Q: What is the target, and where is the site?

A: It is a phage tail assembly protein from Acetobacteraceae, possibly just one domain of it. The site spans helices and neighbouring loops. All structures and binding effects here are computed, not measured.

Q: The target sequence is: MTAPVVNGAATPATTPAASAAVARPDRPTLPAGAEYLADGSVKVTLQYPVEQKSIVNGTPQTEQVGSIVLNRLKGRGITEMLNAQGEGNRIRAMLEASAGMTGPKADALLGDMDGADFLLLSEVASTFLKRGAKTGQSS

The binder, a nanobody, starts as: QVQLVESGGGLVQAGGSLRLSCAASGILLILAISAWYRQDPGKQRALVARIKLAGTTEYDDSVKGRFTISRDNAKNTVHLQMNSLKPEDTAVYYCNALSVVTLKDYWGQGTQVTVSS

Predicted complex (target, then binder):
């Protein structure tokens, strides 16, 4: 009985592809303090948490915001960003759209944030705007 | 109006160093993804190094460990420190900035780097 059959995996469908989900070449590299979540959003941990005060049922509350989850921007978010007046307001609109937050509480959170953390959030959100710009001289 | 002006190129012996500088006006580089590209004759521009808003850097594999990109936010400049230069580093180097505010790329005129054997 000659059994020249190599019986490793008969035909694992695309075994290397199944274990290579993290190796997608078009998925942006994240800075320290940011990590991908399972749904493809990005959690950014703030080095300097922001204190927010609120009123819940007439009672003052204080909470710390230590992280922000950013999502890919949709067309509405891009439109809101481009319609905002002034460079600073456009960056704020980008961050609010990416984080899914609006209104005075969102404005205060971003306004009270440490500048280094603000720039970290801005870097992460801006990576969602790129398609293949590294190859082209776009117009 | 946005201008990017490169300087610091020139002729250098293999093994030497150069420091390229890119001075920006009309745009704040802290609100841009800044990069250096190179162009060989007849080819498309290729990324050499990139620095993002919070300072995250990326390098082409051929220059890792030899080149360093940096940004001086106070002077609104981006630099490329080029060490251990090789003849194959000879190219025109371009400063690039992608504004996250306007979503437009801006380019300098380029500076020649020539590395002789």
């Amino acid at each position: 009985m000659t059994a020249p059959v190599v019986n490793g995996a008969a035909t694992p469908a695309t075994t290397p592809a199944a274990s290579a989900a993290v190796a997608r070449p078009d998925r942006p590299t994240l800075p320290a303090g940011a990590e991908y979540l399972a749904d493809g959003s990005v959690k950014v941990t703030l080095q300097y948490p922001v204190e927010q005060k609120s009123i819940v049922n007439g009672t003052p509350q204080t909470e710390q915001v230590g992280s922000i989850v950013l999502n890919r921007l949709k067309g509405r978010g891009i439109t809101e960003m481009l319609n905002a007046q002034g460079e600073g307001n456009r960056i704020r609109a980008m961050l609010e759209a990416s984080a899914g937050m609006t209104g005075p509480k969102a404005d205060a959170l971003l306004g009270d944030m440490d500048g280094a953390d603000f720039l970290l959030l801005s870097e992460v959100a801006s990576t969602f705007l790129k398609r293949g710009a590294k190859t082209g001289q776009s117009s | 109006q946005v201008q990017l002006v490169e300087s610091g190129g020139g002729l250098v012996q293999a093994g030497g160093s150069l420091r390229l500088s890119c001075a920006a006006s009309g745009i704040l580089l802290i609100l841009a993804i800044s990069a250096w590209y190179r162009q060989d004759p007849g080819k498309q521009r290729a990324l050499v190094a990139r620095i993002k808003l919070a300072g995250t850097t990326e390098y082409d594999d051929s220059v890792k460990g030899r080149f360093t990109i940096s940004r001086d936010n106070a002077k609104n400049t981006v630099h490329l420190q080029m060490n251990s230069l090789k003849p194959e580093d000879t190219a025109v180097y371009y400063c690039n900035a992608l504004s996250v505010v306007t979503l437009k790329d801006y380019w300098g005129q380029g500076t020649q780097v020539t590395v002789s054997s």

How are residues named?

A: Numbering is sequential along each chain, not by an antibody scheme. Swaps are always in the binder, and the residues they contact are the target's. CDR1, CDR2 and CDR3 are the nanobody's binding loops.

Q: What does Leu98Trp in CDR3 do?

A: Leu98 has no contacts to go by, since the starting design cannot be placed reliably. Computed binding goes up sharply, making this the working design. Trp98 rests against the target's Leu129 and Lys130, where its broad ring probably covers the leucine and the lysine's hydrocarbon stem.

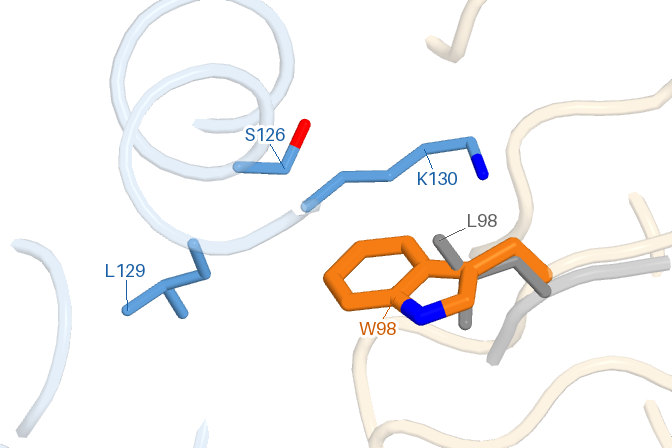
Leu98Trp near the target's Ser126, Leu129 and Lys130, with the old side chain gray, the new one orange and target residues blue. These views use one predicted model apiece and draw its polar contacts as dashes; a bond that most other predictions lack is treated as absent in the text.

Q: And Val101Gly, also in CDR3?

A: Val101 leans on the target's Glu87. Computed binding holds level, so valine stays. Gly101 makes a backbone hydrogen bond to Arg90, while CDR2 loses bonds to the target's Thr29 and Glu123. These changes may offset each other.

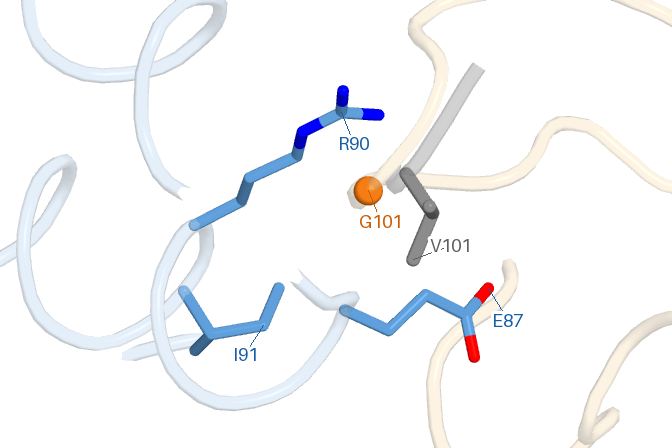
Val101Gly beside the target's Glu87, Arg90 and Ile91.

Q: What about Lys52Tyr with Thr56Asn in CDR2?

A: Lys52 hydrogen-bonds to the backbone of the target's Thr29 and lies against Glu123 and Thr127. Thr56 touches Pro31 and hydrogen-bonds to Glu123. The pair brings a large predicted loss, leaving no dependable pose. Removing a positive charge beside the acidic Glu123 could hurt, but either swap may be responsible.

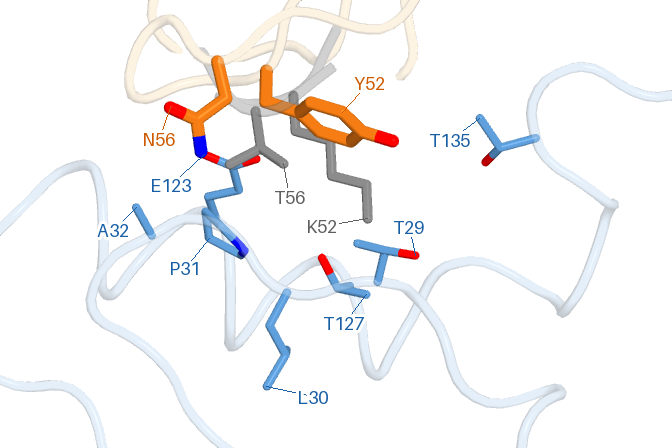
Lys52Tyr and Thr56Asn around the target's Thr29, Pro31, Glu123 and Thr127.

Q: How do Ile33His in CDR1 and Asp105Glu in CDR3 fare?

A: Both old residues meet the target's Lys130, Ile33 by packing and Asp105 through a salt bridge. Computed binding goes down. His33 contacts Glu123 and hydrogen-bonds to Ser126, while Glu105 finds no lasting partner and the binder's Arg50 sits near the like-charged Lys130. CDR2 also sheds hydrogen bonds, so the cause is hard to isolate.

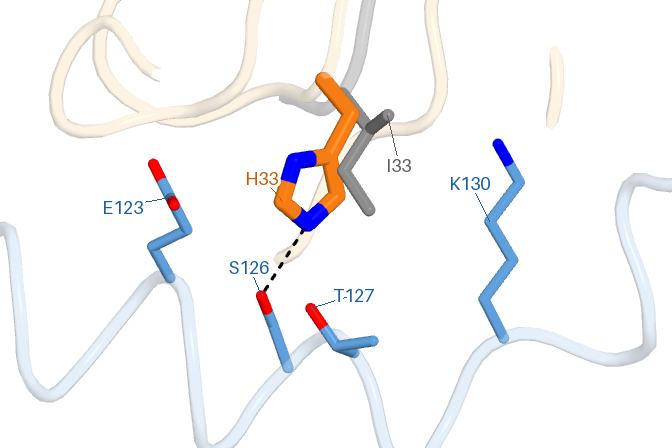
Ile33His among the target's Glu123, Ser126, Thr127 and Lys130.

Q: What happens with Ala54Val in CDR2?

A: Ala54 nestles against the target's Leu120 and Glu123, its backbone hydrogen-bonding to the latter. The predicted loss is large, and the binder no longer settles in a clear position. Valine's branched side chain probably needs more room than this spot offers.

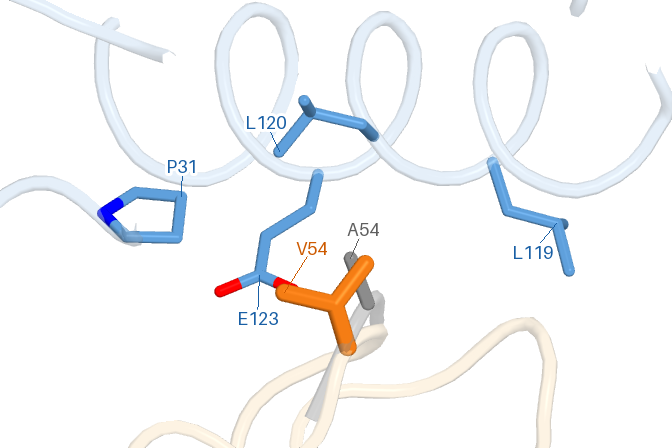
Ala54Val next to the target's Leu119, Leu120 and Glu123.

Q: Suppose CDR3 takes Trp98Lys and Leu103Arg?

A: Trp98 covers the target's Leu129 and Lys130, and Leu103 grazes Met81 and Leu129. Computed binding goes down steeply. The binder shifts and Lys98 has no stable contact, although Arg103 reaches Leu129 and Lys130 and hydrogen-bonds to the Leu129 backbone. Losing the ring while adding positive charges near Lys130 is a plausible cause.

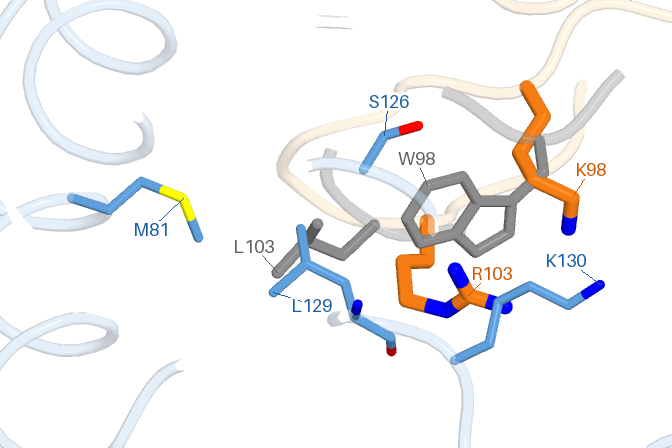
Trp98Lys and Leu103Arg near the target's Met81, Leu129 and Lys130.

Q: And Leu53Pro in CDR2?

A: Leu53 lies along the target's Ser122 and Glu123, with a backbone hydrogen bond to Glu123. This is a large predicted loss. Pro53 still touches Glu123, but that bond and the Ser122 contact go, as do other CDR2 bonds. Proline has no backbone NH to donate and may also distort the loop.

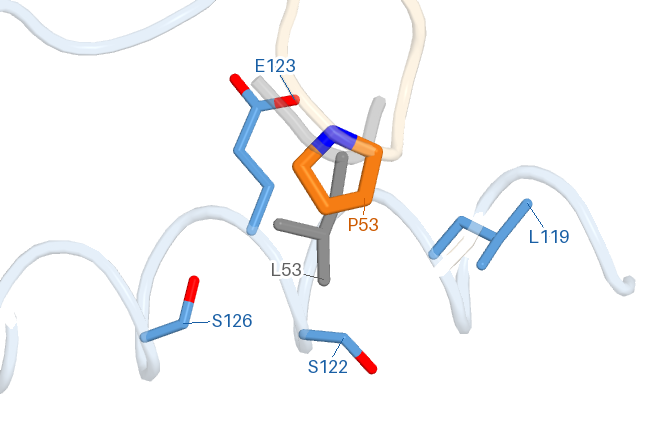
Leu53Pro beside the target's Ser122 and Glu123.

Q: What comes of Ala54Ile, Trp98Glu and Val101Ile together?

A: Ala54 sits against the target's Leu120 and Glu123, Trp98 against Leu129 and Lys130, and Val101 against Glu87. Computed binding goes far down, with no trustworthy placement. Crowding at binder position 54 would fit the valine result, though the other swaps may contribute.

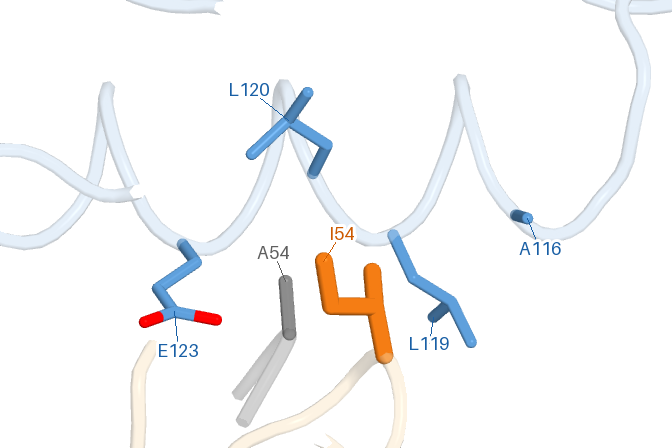
Ala54Ile near the target's Leu119, Leu120 and Glu123.

Q: How about Ile30Phe in CDR1, with Trp98Leu and Val100Ser in CDR3?

A: Ile30 touches the target's Leu119, Trp98 meets Leu129 and Lys130, and Val100 contacts Ile91, Met94 and Ser126. A large predicted loss follows, and the pose becomes uncertain. This design undoes the tryptophan swap and puts a polar serine against a greasy patch, either of which could be costly. Phe30 cannot be judged separately.

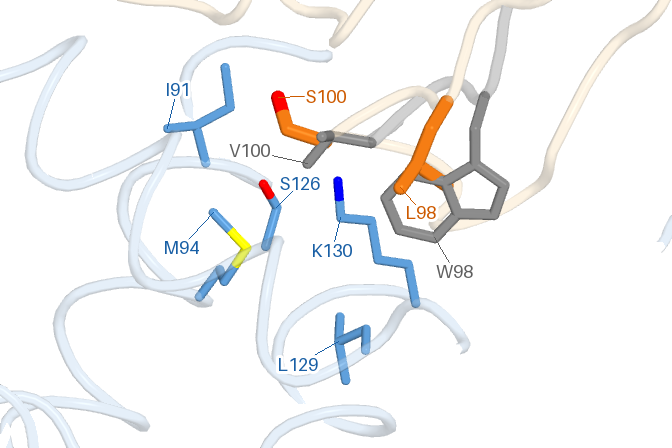
Trp98Leu and Val100Ser near the target's Ile91, Met94, Leu129 and Lys130.

Q: What do Leu31Tyr in CDR1, Gly55Leu in CDR2 and Asp105Glu in CDR3 do?

A: Leu31 only brushes the target's Glu87 and Ile91, Gly55 has a backbone hydrogen bond to Glu123, and Asp105 pairs with Lys130. The result is a predicted gain, and all three swaps enter the working design. Tyr31 now packs against Glu87 and Ile91, and the binder's Leu28 also reaches Glu87. Leu55 hardly meets Glu123 and Glu105 loses the salt bridge, so the ring is the likeliest contributor, though no design isolates it.

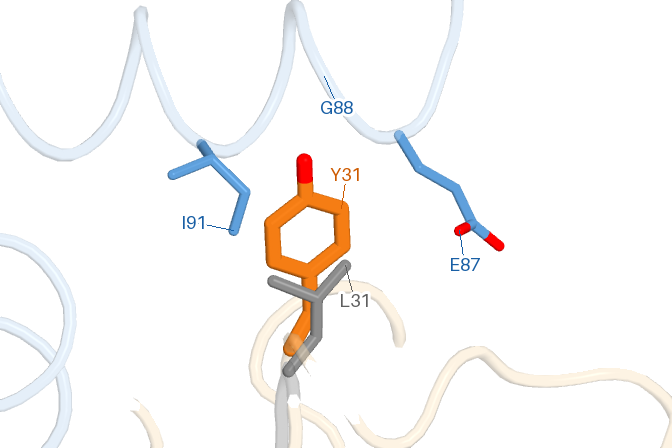
Leu31Tyr beside the target's Glu87, Gly88 and Ile91.

Q: And Tyr31Ile with Leu53Lys?

A: Tyr31 rests on the target's Glu87 and Ile91, while Leu53 contacts Ser122 and Glu123 and bonds to the latter through its backbone. Computed binding goes down heavily, and no convincing pose emerges. Isoleucine may cover less surface than the ring, and lysine may fit poorly where leucine packs, despite the acid nearby.

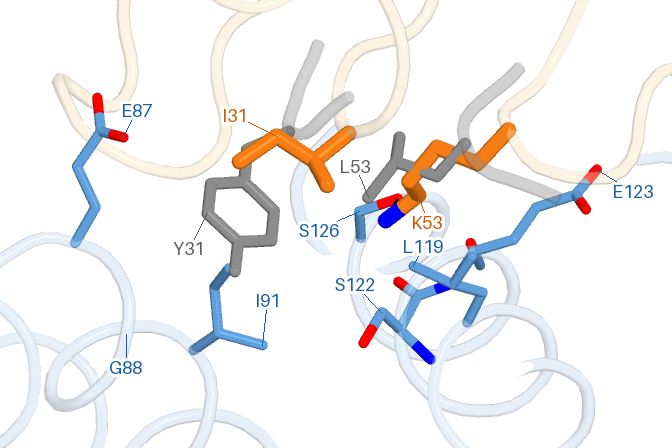
Tyr31Ile and Leu53Lys near the target's Glu87, Ile91, Ser122 and Glu123.

Q: What about Tyr31Phe with Val101Pro?

A: Both old residues press against the target's Glu87 and Ile91. Computed binding goes up, and the working design takes both swaps. Phe31 keeps those contacts and adds Gly88 and Leu119. Pro101 keeps them too, adding packing and a backbone hydrogen bond with Arg90. Elsewhere, the binder's Leu28 gains a backbone bond to Glu87, and its Leu103 settles against Leu129. A ring without the hydroxyl may fit more snugly and proline may steady CDR3, but the credit cannot be divided.

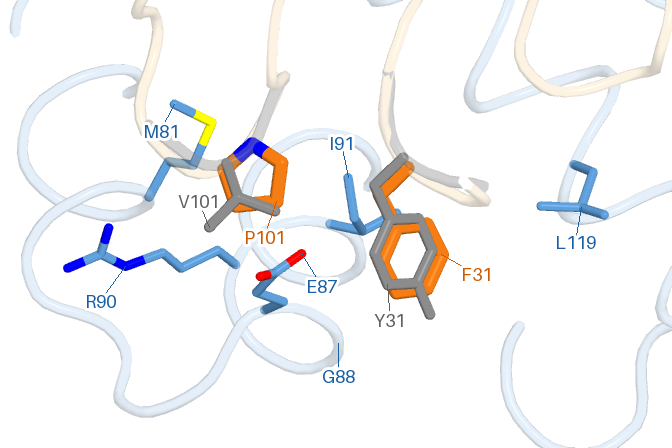
Tyr31Phe and Val101Pro around the target's Glu87, Gly88, Arg90, Ile91 and Leu119.

Q: Does Leu55Gln in CDR2 matter?

A: Leu55 just skims the target's Glu123. There is no appreciable predicted change, and leucine stays. Gln55 is equally peripheral, which suggests this side chain has little to do at the interface.

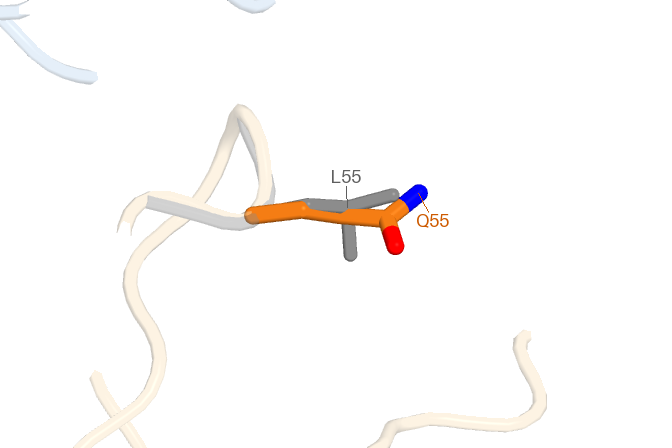
Leu55Gln, with no target residue close enough to be drawn.

Q: And Gly26Ile in CDR1?

A: Gly26 makes only glancing contact with the target's Glu87. Computed binding stays about the same, so glycine is kept. Ile26 engages no further, and its added bulk presumably finds nothing to cover.

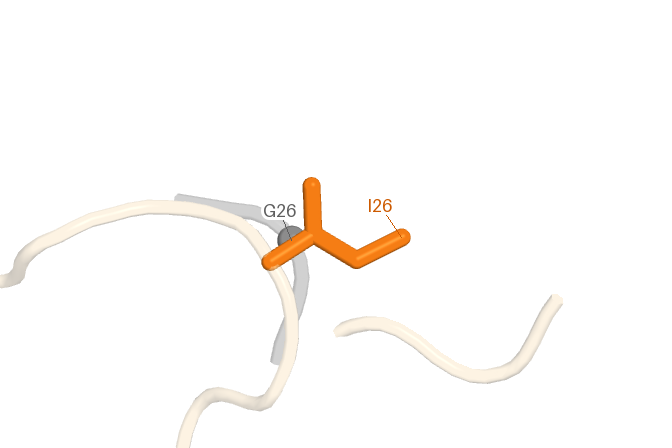
Gly26Ile, with no target residue near enough to show.

Q: What happens with Arg50Gln in CDR2 and Trp98Glu in CDR3?

A: Arg50 sits near the target's like-charged Lys130, and Trp98 lies on Leu129 and Lys130. Computed binding is essentially unchanged, as is the working design. Gln50 has no persistent contact, while Glu98 forms salt bridges with Lys130 and Lys134. Charge pairing and relief from repulsion may together make up for the lost ring, so tryptophan is not the only workable choice here.

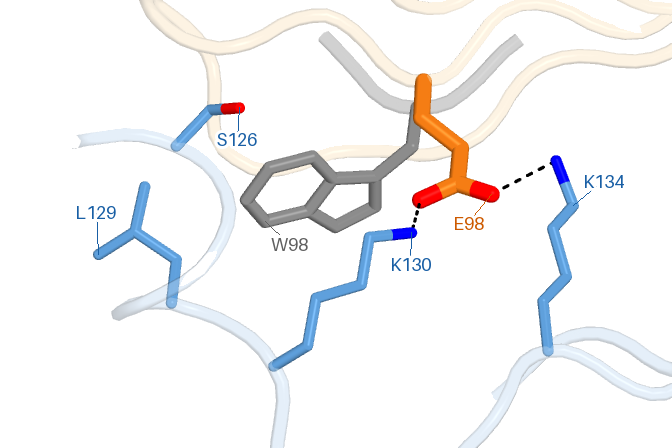
Trp98Glu near the target's Leu129, Lys130 and Lys134.

Q: How do Phe31Leu, Trp98Lys and Pro101Val fare?

A: Phe31 touches the target's Glu87, Gly88, Ile91 and Leu119. Trp98 covers Leu129 and Lys130, and Pro101 contacts Glu87, Arg90 and Ile91, hydrogen-bonding to Arg90. The design suffers a large predicted loss and cannot be placed with confidence. It gives up residues from each earlier gain and probably sets lysine against lysine, so several causes may combine.

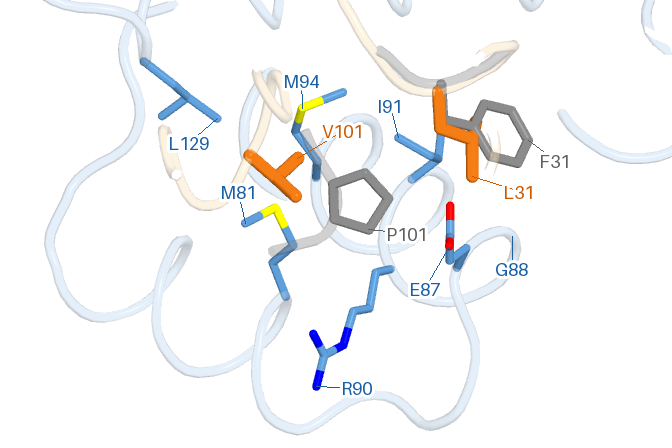
Phe31Leu and Pro101Val, laid onto the earlier design's pose, near the target's Glu87, Arg90 and Ile91.

Q: And Ile33Thr, Leu55Gly and Glu105Asp?

A: Each old residue makes only faint contact: Ile33 with the target's Ser126 and Lys130, Leu55 with Glu123, and Glu105 with Ser138. The prediction is neither gain nor loss, and the working design stands. Thr33 has no steady partner, Gly55 remains marginal, and Asp105 restores the salt bridge to Lys130. That bridge brings no evident benefit in this combination, perhaps because water competes for exposed charges.

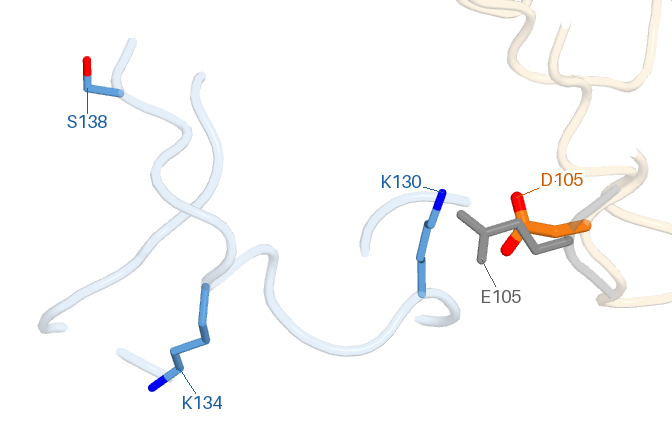
Glu105Asp near the target's Lys130, Lys134 and Ser138.

Q: Which design is best overall?

A: The one carrying Leu31Phe, Gly55Leu, Leu98Trp, Val101Pro and Asp105Glu. It has a confidently modelled interface and a large predicted gain over the start.

Its sequence is: QVQLVESGGGLVQAGGSLRLSCAASGILLIFAISAWYRQDPGKQRALVARIKLALTTEYDDSVKGRFTISRDNAKNTVHLQMNSLKPEDTAVYYCNAWSVPTLKEYWGQGTQVTVSS

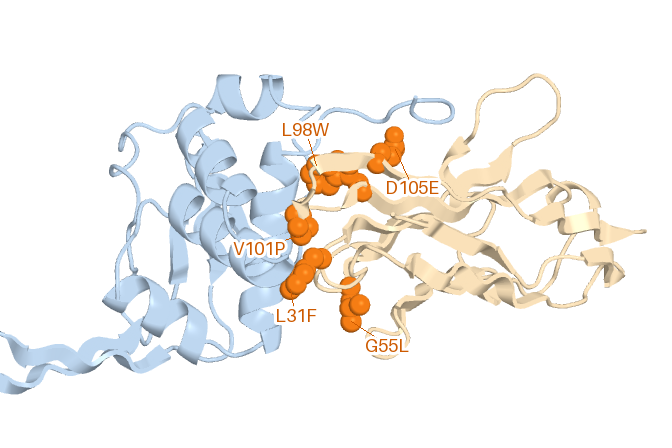
The whole final complex, with the target pale blue, the binder pale orange and side chains that differ from the start as orange spheres.

Q: So what does this target want from a binder?

A: The predictions favor nonpolar packing on its helices, supported by backbone hydrogen bonds. Around the target's Glu87, Arg90 and Ile91, they favor an aromatic ring at binder position 31 together with proline at 101. The binder's Leu28 bonds to Glu87, while its Ile30, Val100 and Leu103 cover Leu119, Met94 and Met81 respectively, along with nearby surface.

At the target's Glu123, they favor keeping the binder's Lys52, Leu53, Ala54 and Thr56, with a free backbone NH at 53 and a small side chain at 54. At the target's Leu129 and Lys130, they favor tryptophan at binder position 98, although glutamate there does about as well when paired with Gln50. Binder positions 26, 55 and 105 appear tolerant.

The clearest things to avoid are proline at binder position 53 and branched bulk at 54. Added positive charge near the target's Lys130 and a polar residue at binder position 100 also look unfavorable, though that evidence comes only from combined swaps.